A binder to this site on the DUF3888 domain-containing protein from Bacillales has to satisfy two kinds of chemistry at once. Hydrophobic side chains from a helix and a strand lie beside acidic and polar groups, so covering the former risks depriving the latter of water without supplying a new partner.

Target sequence: MRRPSILLVSITLLFLITTKVYSQDELTREKLLEETLLVRFDPTILEITDKLFMCERIIDIKRVDGDRKHEITIEVVTFEQAHSPPYDLFRITLIDTPSEINVINVKRARNLSTEQLNKHCGFKEGDM

Starting nanobody sequence: EVQLVESGGGLVQAGGSLRLSCVASGISSKLLAMAWYRQPPGNERDWVATILLRSTYYADSVKGRFTVSRDNAKNTLYLQMNSLEPEDTATYYCWDHRRKIWGQGTLVTVSS

Predicted starting complex, target first:
């Protein structure tokens, strides 16, 4: 790793870079499928939040009445310009079918603490 | 793939106006969370404006003078720049927040 701003990197941050690289080696098929599916919902998430968002995750998937209709629960964290607070957690439940996506529930937790943010985003040292 | 191409930059006198365009190619879906940034000569990129679905946001230095807009039928982002000042001289870039891609930039030079 090299850098002018990188001279601000402490020995601790150098360890964090190493850890981050190892964490990426654990990307599973399930994680890659999740990432692929989540992109489909970007317009729906923006329609609900009208905010910049990160840390999107699928926290539950259930089949509903056959294999062409699924209930999906998504969490995202919204933020302001330049990744600044407040950070809000949205939990969005939708029905996904081949022809449409219907939102059936939205919950919002406002102004997450740092602890709550780290918990929901799975932040480790060096993430962000 | 997806590419963003800015246009509309050029030389303009102080007090003048320009309209920048950013055309997205290679996409099958709408432009969603988009932004304009600018990089003055010898400086870092600074945020200028953001457009979401219903909301727009502006840096204090451009508020009231610049207007961001979007035409999703044309996959085009716009920046209307009025009352230009020499301090607005920069290379202007569009940014797609969800796709994490930058345009190539268009140079705006405001002469006194």
């Amino acid at each position: 790793m090299r850098r002018p701003s990188i001279l601000l990197v402490s020995i601790t941050l150098l360890f964090l870079i190493t850890t981050k690289v190892y964490s990426q080696d654990e990307l599973t098929r399930e994680k890659l499928l999740e990432e692929t599916l989540l992109v489909r919902f970007d317009p729906t998430i923006l329609e609900i939040t009208d905010k910049l968002f990160m840390c999107e995750r699928i926290i539950d998937i259930k089949r509903v009445d056959g294999d062409r209709k699924h209930e999906i629960t998504i969490e995202v964290v919204t933020f302001e310009q330049a990744h600044s607070p407040p950070y809000d957690l949205f939990r969005i439940t939708l029905i996904d079918t081949p022809s449409e996506i219907n939102v059936i529930n939205v919950k919002r937790a406002r102004n997450l603490s740092t602890e709550q943010l780290n918990k929901h985003c799975g932040f480790k040292e060096g993430d962000m | 793939e997806v590419q963003l191409v800015e246009s509309g930059g050029g030389l303009v006198q102080a007090g003048g106006s320009l309209r920048l365009s950013c055309v997205a190619s290679g996409i099958s879906s709408k432009l969603l969370a988009m932004a304009w940034y600018r990089q003055p000569p010898g400086n870092e990129r600074d945020w200028v404006a953001t457009i979401l679905l219903r909301s727009t946001y502006y840096a204090d230095s451009v508020k009231g003078r610049f207007t961001v807009s979007r035409d999703n039928a044309k996959n085009t982002l716009y920046l209307q720049m009025n009352s230009l000042e020499p301090e607005d001289t920069a290379t202007y870039y569009c940014w797609d927040h969800r796709r994490k891609i930058w345009g190539q930039g268009t140079l705006v030079t405001v002469s006194s």

All structures and outcomes here are computed from predicted interfaces, not measured. Numbering is sequential along each chain and follows no antibody scheme.

At the start, the binder's CDR2 lies along target residues L46 to L52 and reaches target Q81. CDR1 rests on the helix, and CDR3 spans helix and strand. Each variant edits the parent sequence, meaning the best binder design so far.

## Variant 1

The interaction between the target and the L53→Y + R54→K + Y57→F variant is predicted to suffer greatly. In the parent's CDR2, L53 lies against target L46 and E47, R54 forms salt bridges with target E47 and D50, and Y57 is peripheral. Lysine keeps the charge but may span both acids less well, although the variant has no reliable pose to confirm this.

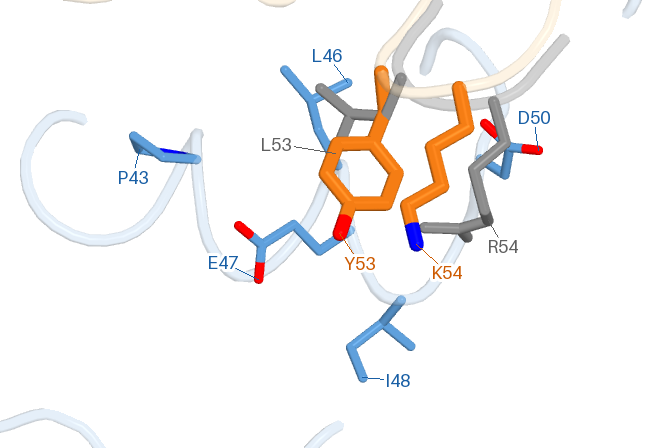
L53→Y and R54→K near target L46, E47 and D50, with old side chains gray, new ones orange and target residues blue. The close-ups each come from a single predicted structure, whose polar contacts are dashed; the text counts only contacts that most of the models share.

## Variant 2

For the T50→V + S55→G variant, the predicted strength of binding shrinks sharply. Both edits remove CDR2 hydroxyls, from residues that hydrogen-bond to target Q81 and D50 respectively. The new complex is uncertain, but lost polar pairing is a plausible cause.

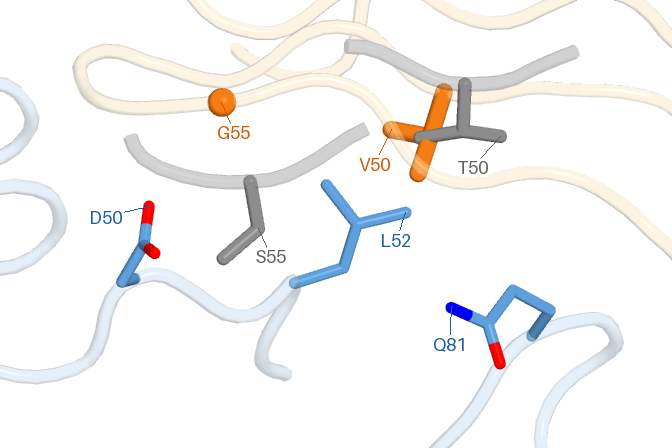
T50→V and S55→G beside target D50, L52 and Q81.

## Variant 3

If L52→V + R98→G were made, binding would probably be severely compromised. Valine retains the CDR2 packing against target D50, K51 and L52. Glycine in CDR3 gives up salt bridges to target D42 and E56 and contact with target F53, while binder T50 loses target Q81. The missing arginine looks the costlier change, though it is not tested alone.

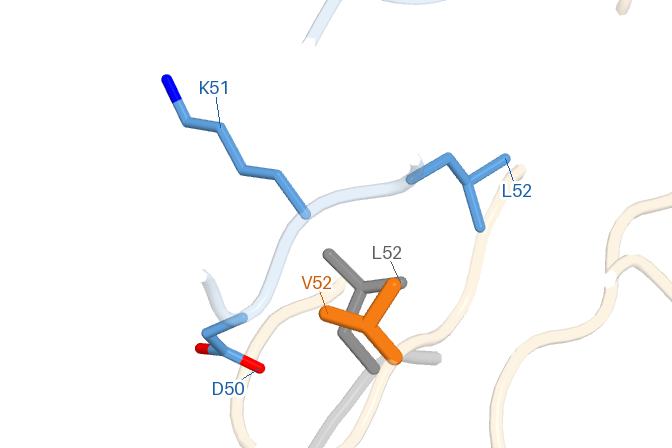
L52→V against target D50, K51 and L52.

## Variant 4

For binding to the target, L32→F + L53→R is predicted to be strongly detrimental. These leucines, in CDR1 and CDR2, both cover the helix at target L46. A bulky ring and a charged side chain may fit that surface poorly, but the variant cannot be placed with confidence.

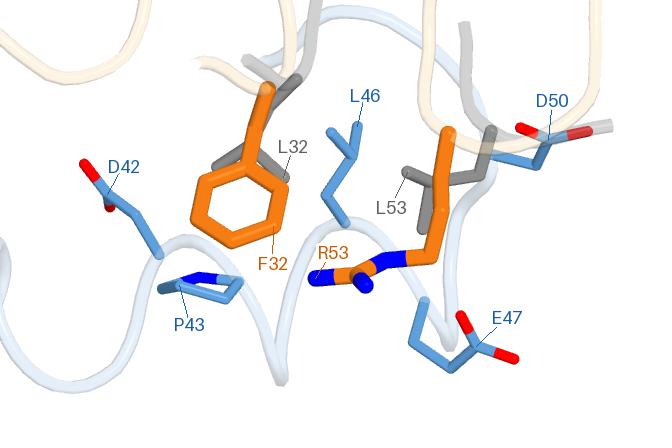
L32→F and L53→R near target P43, L46 and E47.

## Variant 5

The modelled interaction between the target and the R54→P + R98→Y variant suffers heavily. The two arginines supply the parent's salt bridges, and proline also lacks the amide hydrogen that could sustain the backbone bond to target D50. With no dependable new pose, these explanations remain inferences.

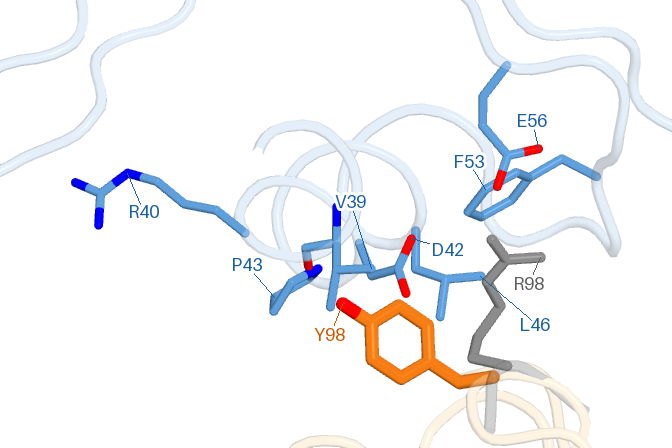
R98→Y, overlaid on the parent's pose, near target D42, F53 and E56.

## Variant 6

For the L32→M + L53→R + R98→Q variant, computed binding strength falls steeply. Both helix-covering leucines are replaced, and neutral glutamine cannot form the arginine's salt bridges to target D42 and E56. The new contacts are unresolved, and the loss cannot be apportioned.

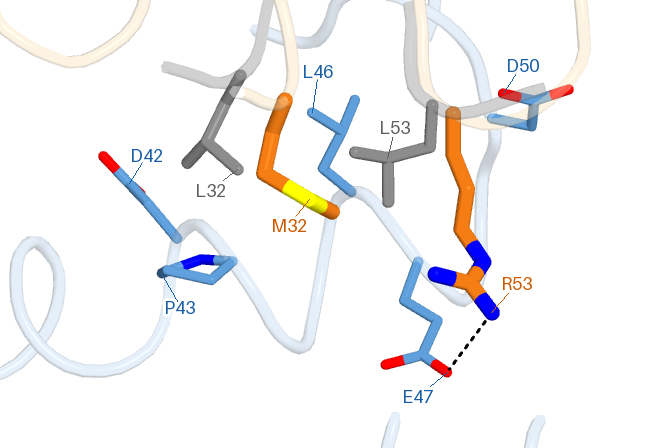
L32→M and L53→R beside target D42, P43, L46 and E47.

## Variant 7

If A33→Y + R54→Y were made, binding would probably be badly compromised. A33 in CDR1 only grazes target L46 and L52, yet may leave too little room for a ring. Tyrosine at binder position 54 removes the charge facing target E47 and D50. No trustworthy pose emerges to test either idea.

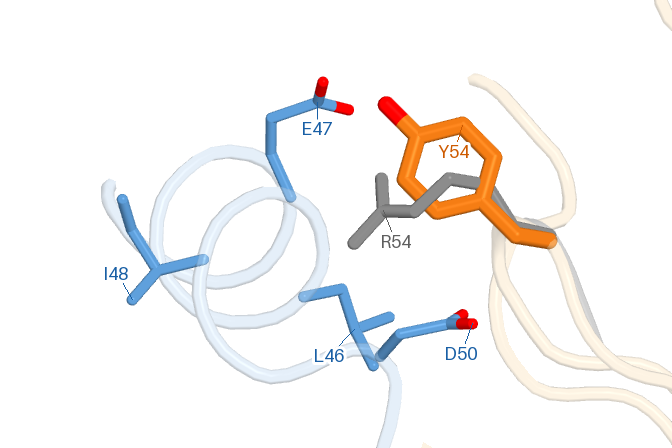
R54→Y, overlaid on the parent's pose, near target E47 and D50.

## Variant 8

For binding to the target, L32→Y + T50→I + S55→T is expected to be detrimental. Tyrosine keeps target P43 and L46 but loses D42, and isoleucine touches target Q81 without hydrogen-bonding to it. Threonine preserves the serine's bonds to target D50. A new hydrogen bond from binder Y57 to target E80 apparently does not offset the losses.

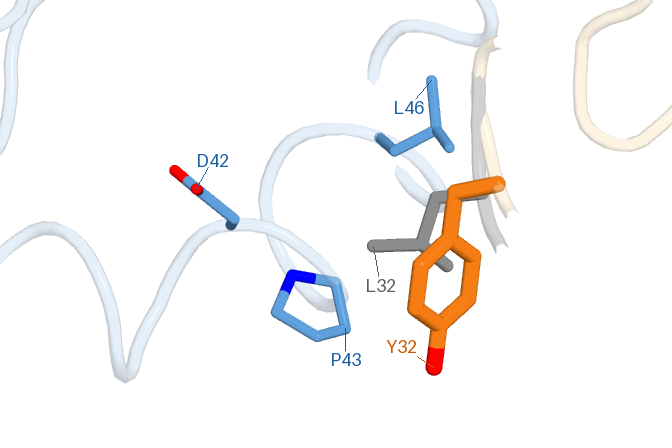
L32→Y against target D42, P43 and L46.

## Variant 9

The predicted interaction between the target and the T50→S + L53→F variant suffers greatly. Serine keeps a hydroxyl for target Q81 but has less surface to pack with, while phenylalanine may be too large beside target L46 and E47. The variant's placement is too uncertain to say more.

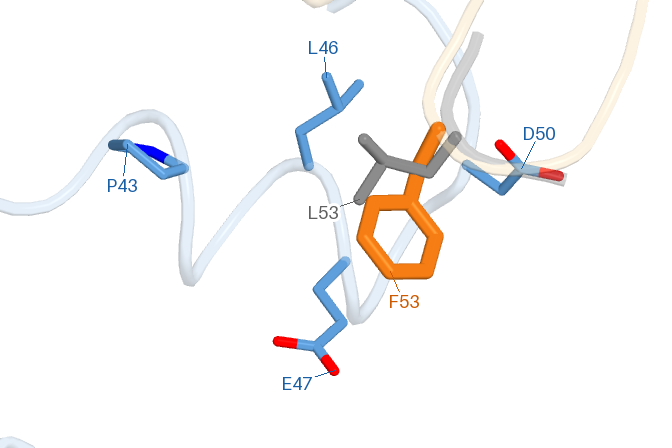
L53→F near target L46, E47 and D50.

## Variant 10

For the L52→T + L53→I variant, modelled binding strength shrinks markedly. Isoleucine reproduces its predecessor's contacts, whereas threonine trades packing on target K51 and L52 for hydrogen bonds to target D50. Despite some added packing elsewhere, binder T50 loses target Q81 and binder S55 loses its backbone bond to target D50, suggesting that CDR2 sits less well.

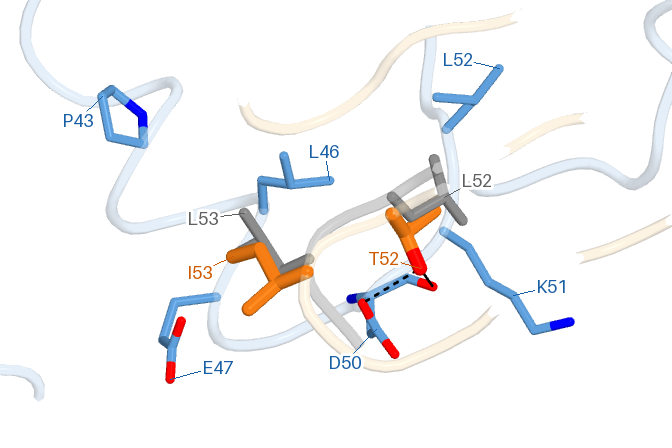
L52→T and L53→I beside target L46, D50, K51 and L52.

## Variant 11

If L52→I + S55→R + R98→K were made, binding would probably be greatly compromised. Arginine replaces a small hydrogen-bonding partner of target D50, while the other edits keep their chemical class but change shape. Crowding in CDR2 is possible, though no reliable complex shows it. The starting design remains the parent sequence.

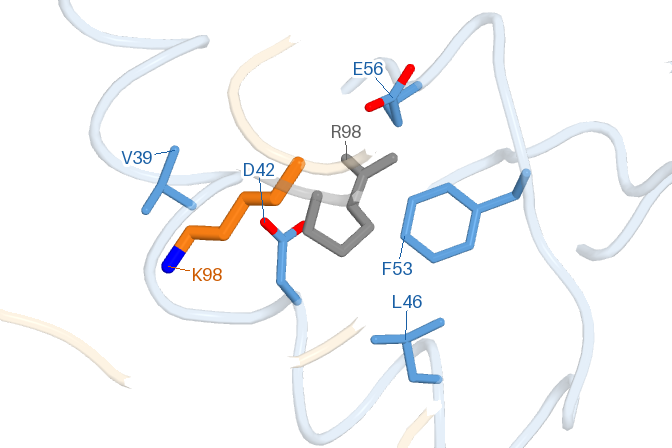
R98→K near target D42, F53 and E56.

## Variant 12

For binding to the target, L53→P + S55→T is predicted to be beneficial. Proline still covers target L46 and E47 and exchanges a backbone hydrogen bond to target D50 for packing, while threonine maintains the serine's bonds to that aspartate. Proline's ring may stiffen CDR2 in a suitable shape, although the edits are not separated.

Binder A33 now meets target L46, and binder Y57 hydrogen-bonds to target K51. Binder R98 leaves target D42 for P43, and binder T50 loses its packing on target Q81. Both edits pass into the parent sequence.

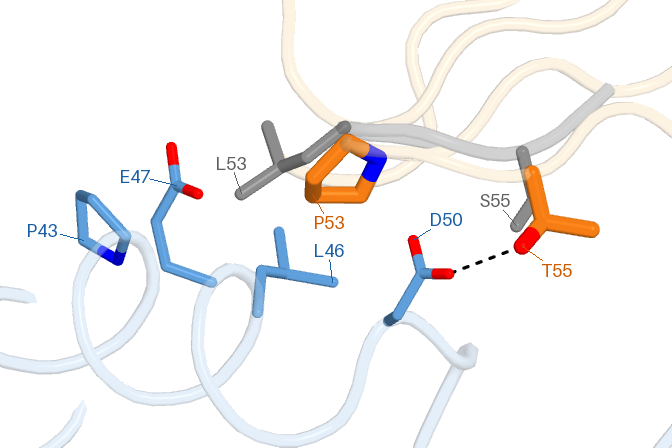
L53→P and S55→T against target L46, E47 and D50.

## Variant 13

The interaction between the target and the P53→V + R54→H + R98→N variant is predicted to suffer severely. Valine restores the backbone bond to target D50, but histidine loses both the salt bridge and the hydrogen bond to target E47, and asparagine scarcely reaches the helix. Shorter side chains at binder positions 54 and 98 plausibly leave the helix poorly held.

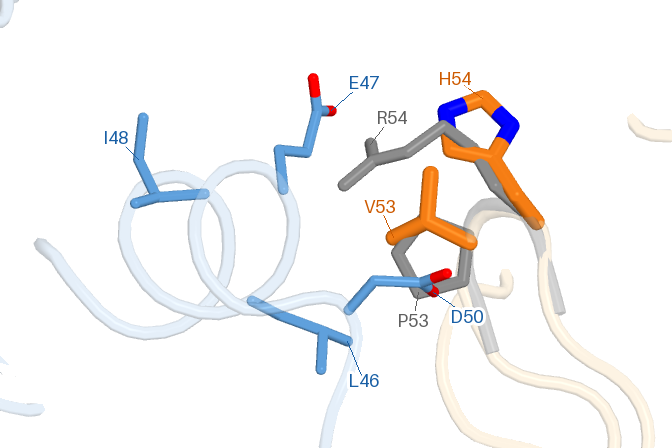
P53→V and R54→H near target L46, E47 and D50.

## Variant 14

For the K30→S + P53→L variant, computed binding strength drops sharply. Serine loses a glancing CDR1 contact with target E47, leucine resumes its original contacts, and the binder shifts. Binder R98 returns to target D42, while binder A33 and Y57 lose the contacts gained in variant 12. Because binder T55 is still present, this suggests that proline supports the parent's arrangement, though K30→S may contribute.

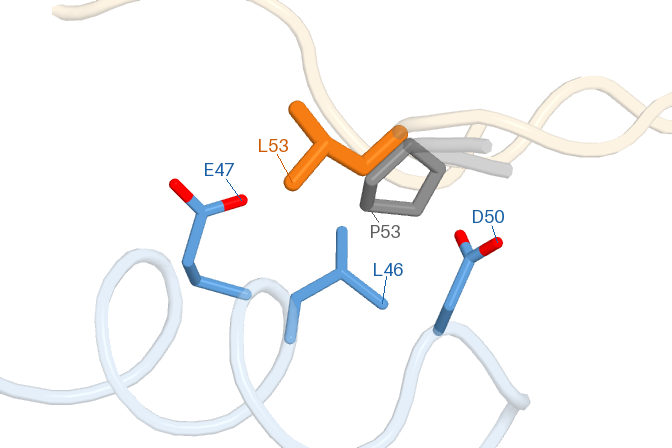
P53→L beside target L46, E47 and D50.

## Variant 15

If L32→A + Y57→R were made, binding would probably be compromised. Alanine reaches target L46 but no longer P43, and arginine swaps a hydrogen bond to target K51 for a salt bridge to target E80. That ion pair may be worth less than the lost cover on the helix.

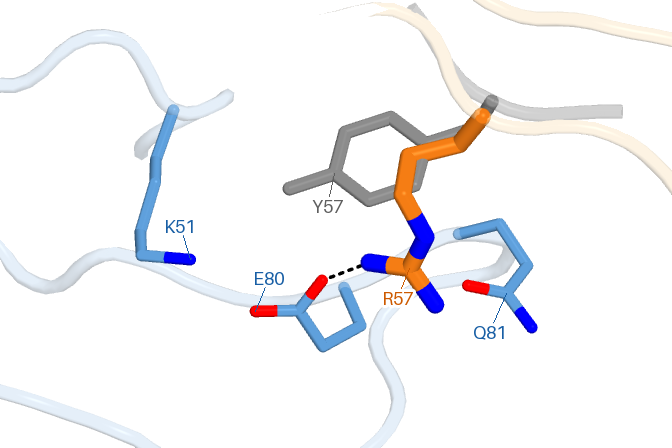
Y57→R near target K51, E80 and Q81.

## Variant 16

For binding to the target, K30→R + L32→M + L52→Y is predicted to be highly detrimental. Arginine gains a salt bridge to target E47, methionine adds packing on that residue, and tyrosine keeps the leucine's partners. Binder R98 also pairs with target D42 again, while binder A33 and Y57 lose target L46 and K51 respectively. These contacts do not readily explain so large a decline.

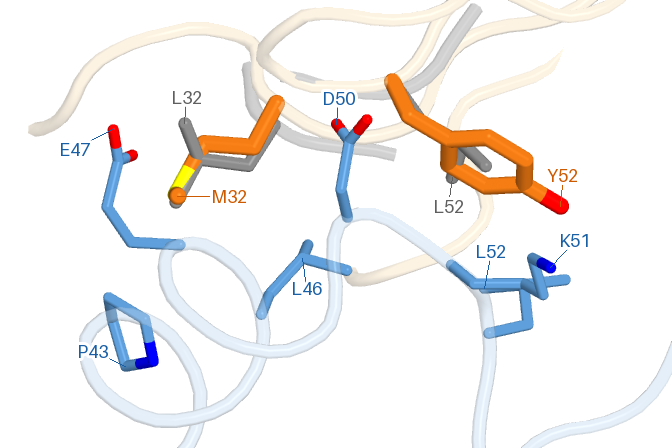
L32→M and L52→Y among target P43, L46, E47, K51 and L52.

## Variant 17

The modelled interaction between the target and the Y57→N + H97→F + R98→L variant benefits. Asparagine gives up the hydrogen bond to target K51. In CDR3, phenylalanine extends the histidine's packing from target L52 to F53, and leucine adds target D42 to the arginine's contacts with P43 and L46. A more hydrophobic CDR3 seems to suit this largely nonpolar patch, although no edit is isolated. All three are kept.

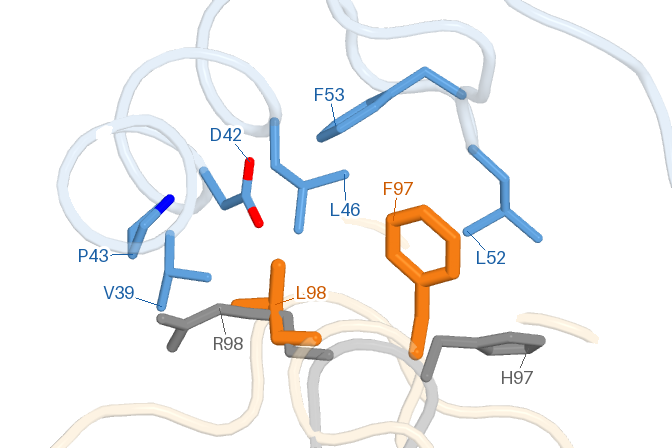
H97→F and R98→L against target D42, P43, L46, L52 and F53.

## The resulting interface

Variant 17 is the best design overall and is predicted to bind far better than the starting nanobody. It carries L53→P + S55→T + Y57→N + H97→F + R98→L.

Final sequence: EVQLVESGGGLVQAGGSLRLSCVASGISSKLLAMAWYRQPPGNERDWVATILPRTTNYADSVKGRFTVSRDNAKNTLYLQMNSLEPEDTATYYCWDFLRKIWGQGTLVTVSS

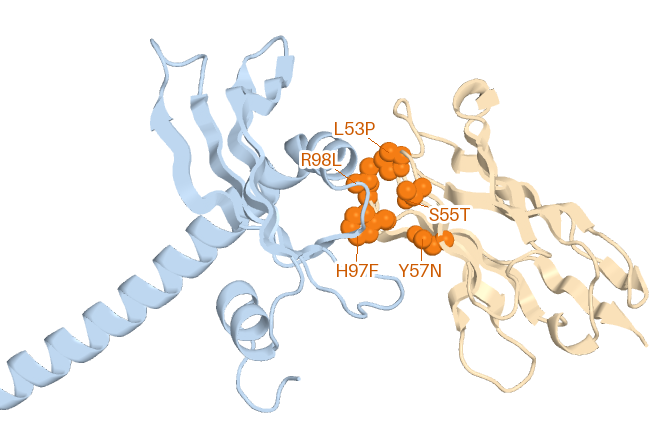
The final complex, with the target pale blue, the binder pale orange and side chains that differ from the start as orange spheres.

The predictions favor hydrophobic cover over target P43, L46, L52 and F53, supplied by binder L32 and a small A33 in CDR1 and by F97 and L98 in CDR3. In CDR2 they favor leucine at 52 and proline at 53 for packing, arginine at 54 for target E47 and D50, and small hydroxyl side chains at 55 and 50 for target D50 and Q81. Framework W47, which is never edited, also lies against target Q81. Neither a charge at binder position 98 nor a contact from 57 appears essential.

Because every variant combines edits, the features to avoid are less certain. The predictions disfavor designs that replace binder L32, T50, L52 or R54, put an aromatic or charged residue at 53, or leave position 98 too short to cover the helix. Added salt bridges alone are no assurance of stronger predicted binding.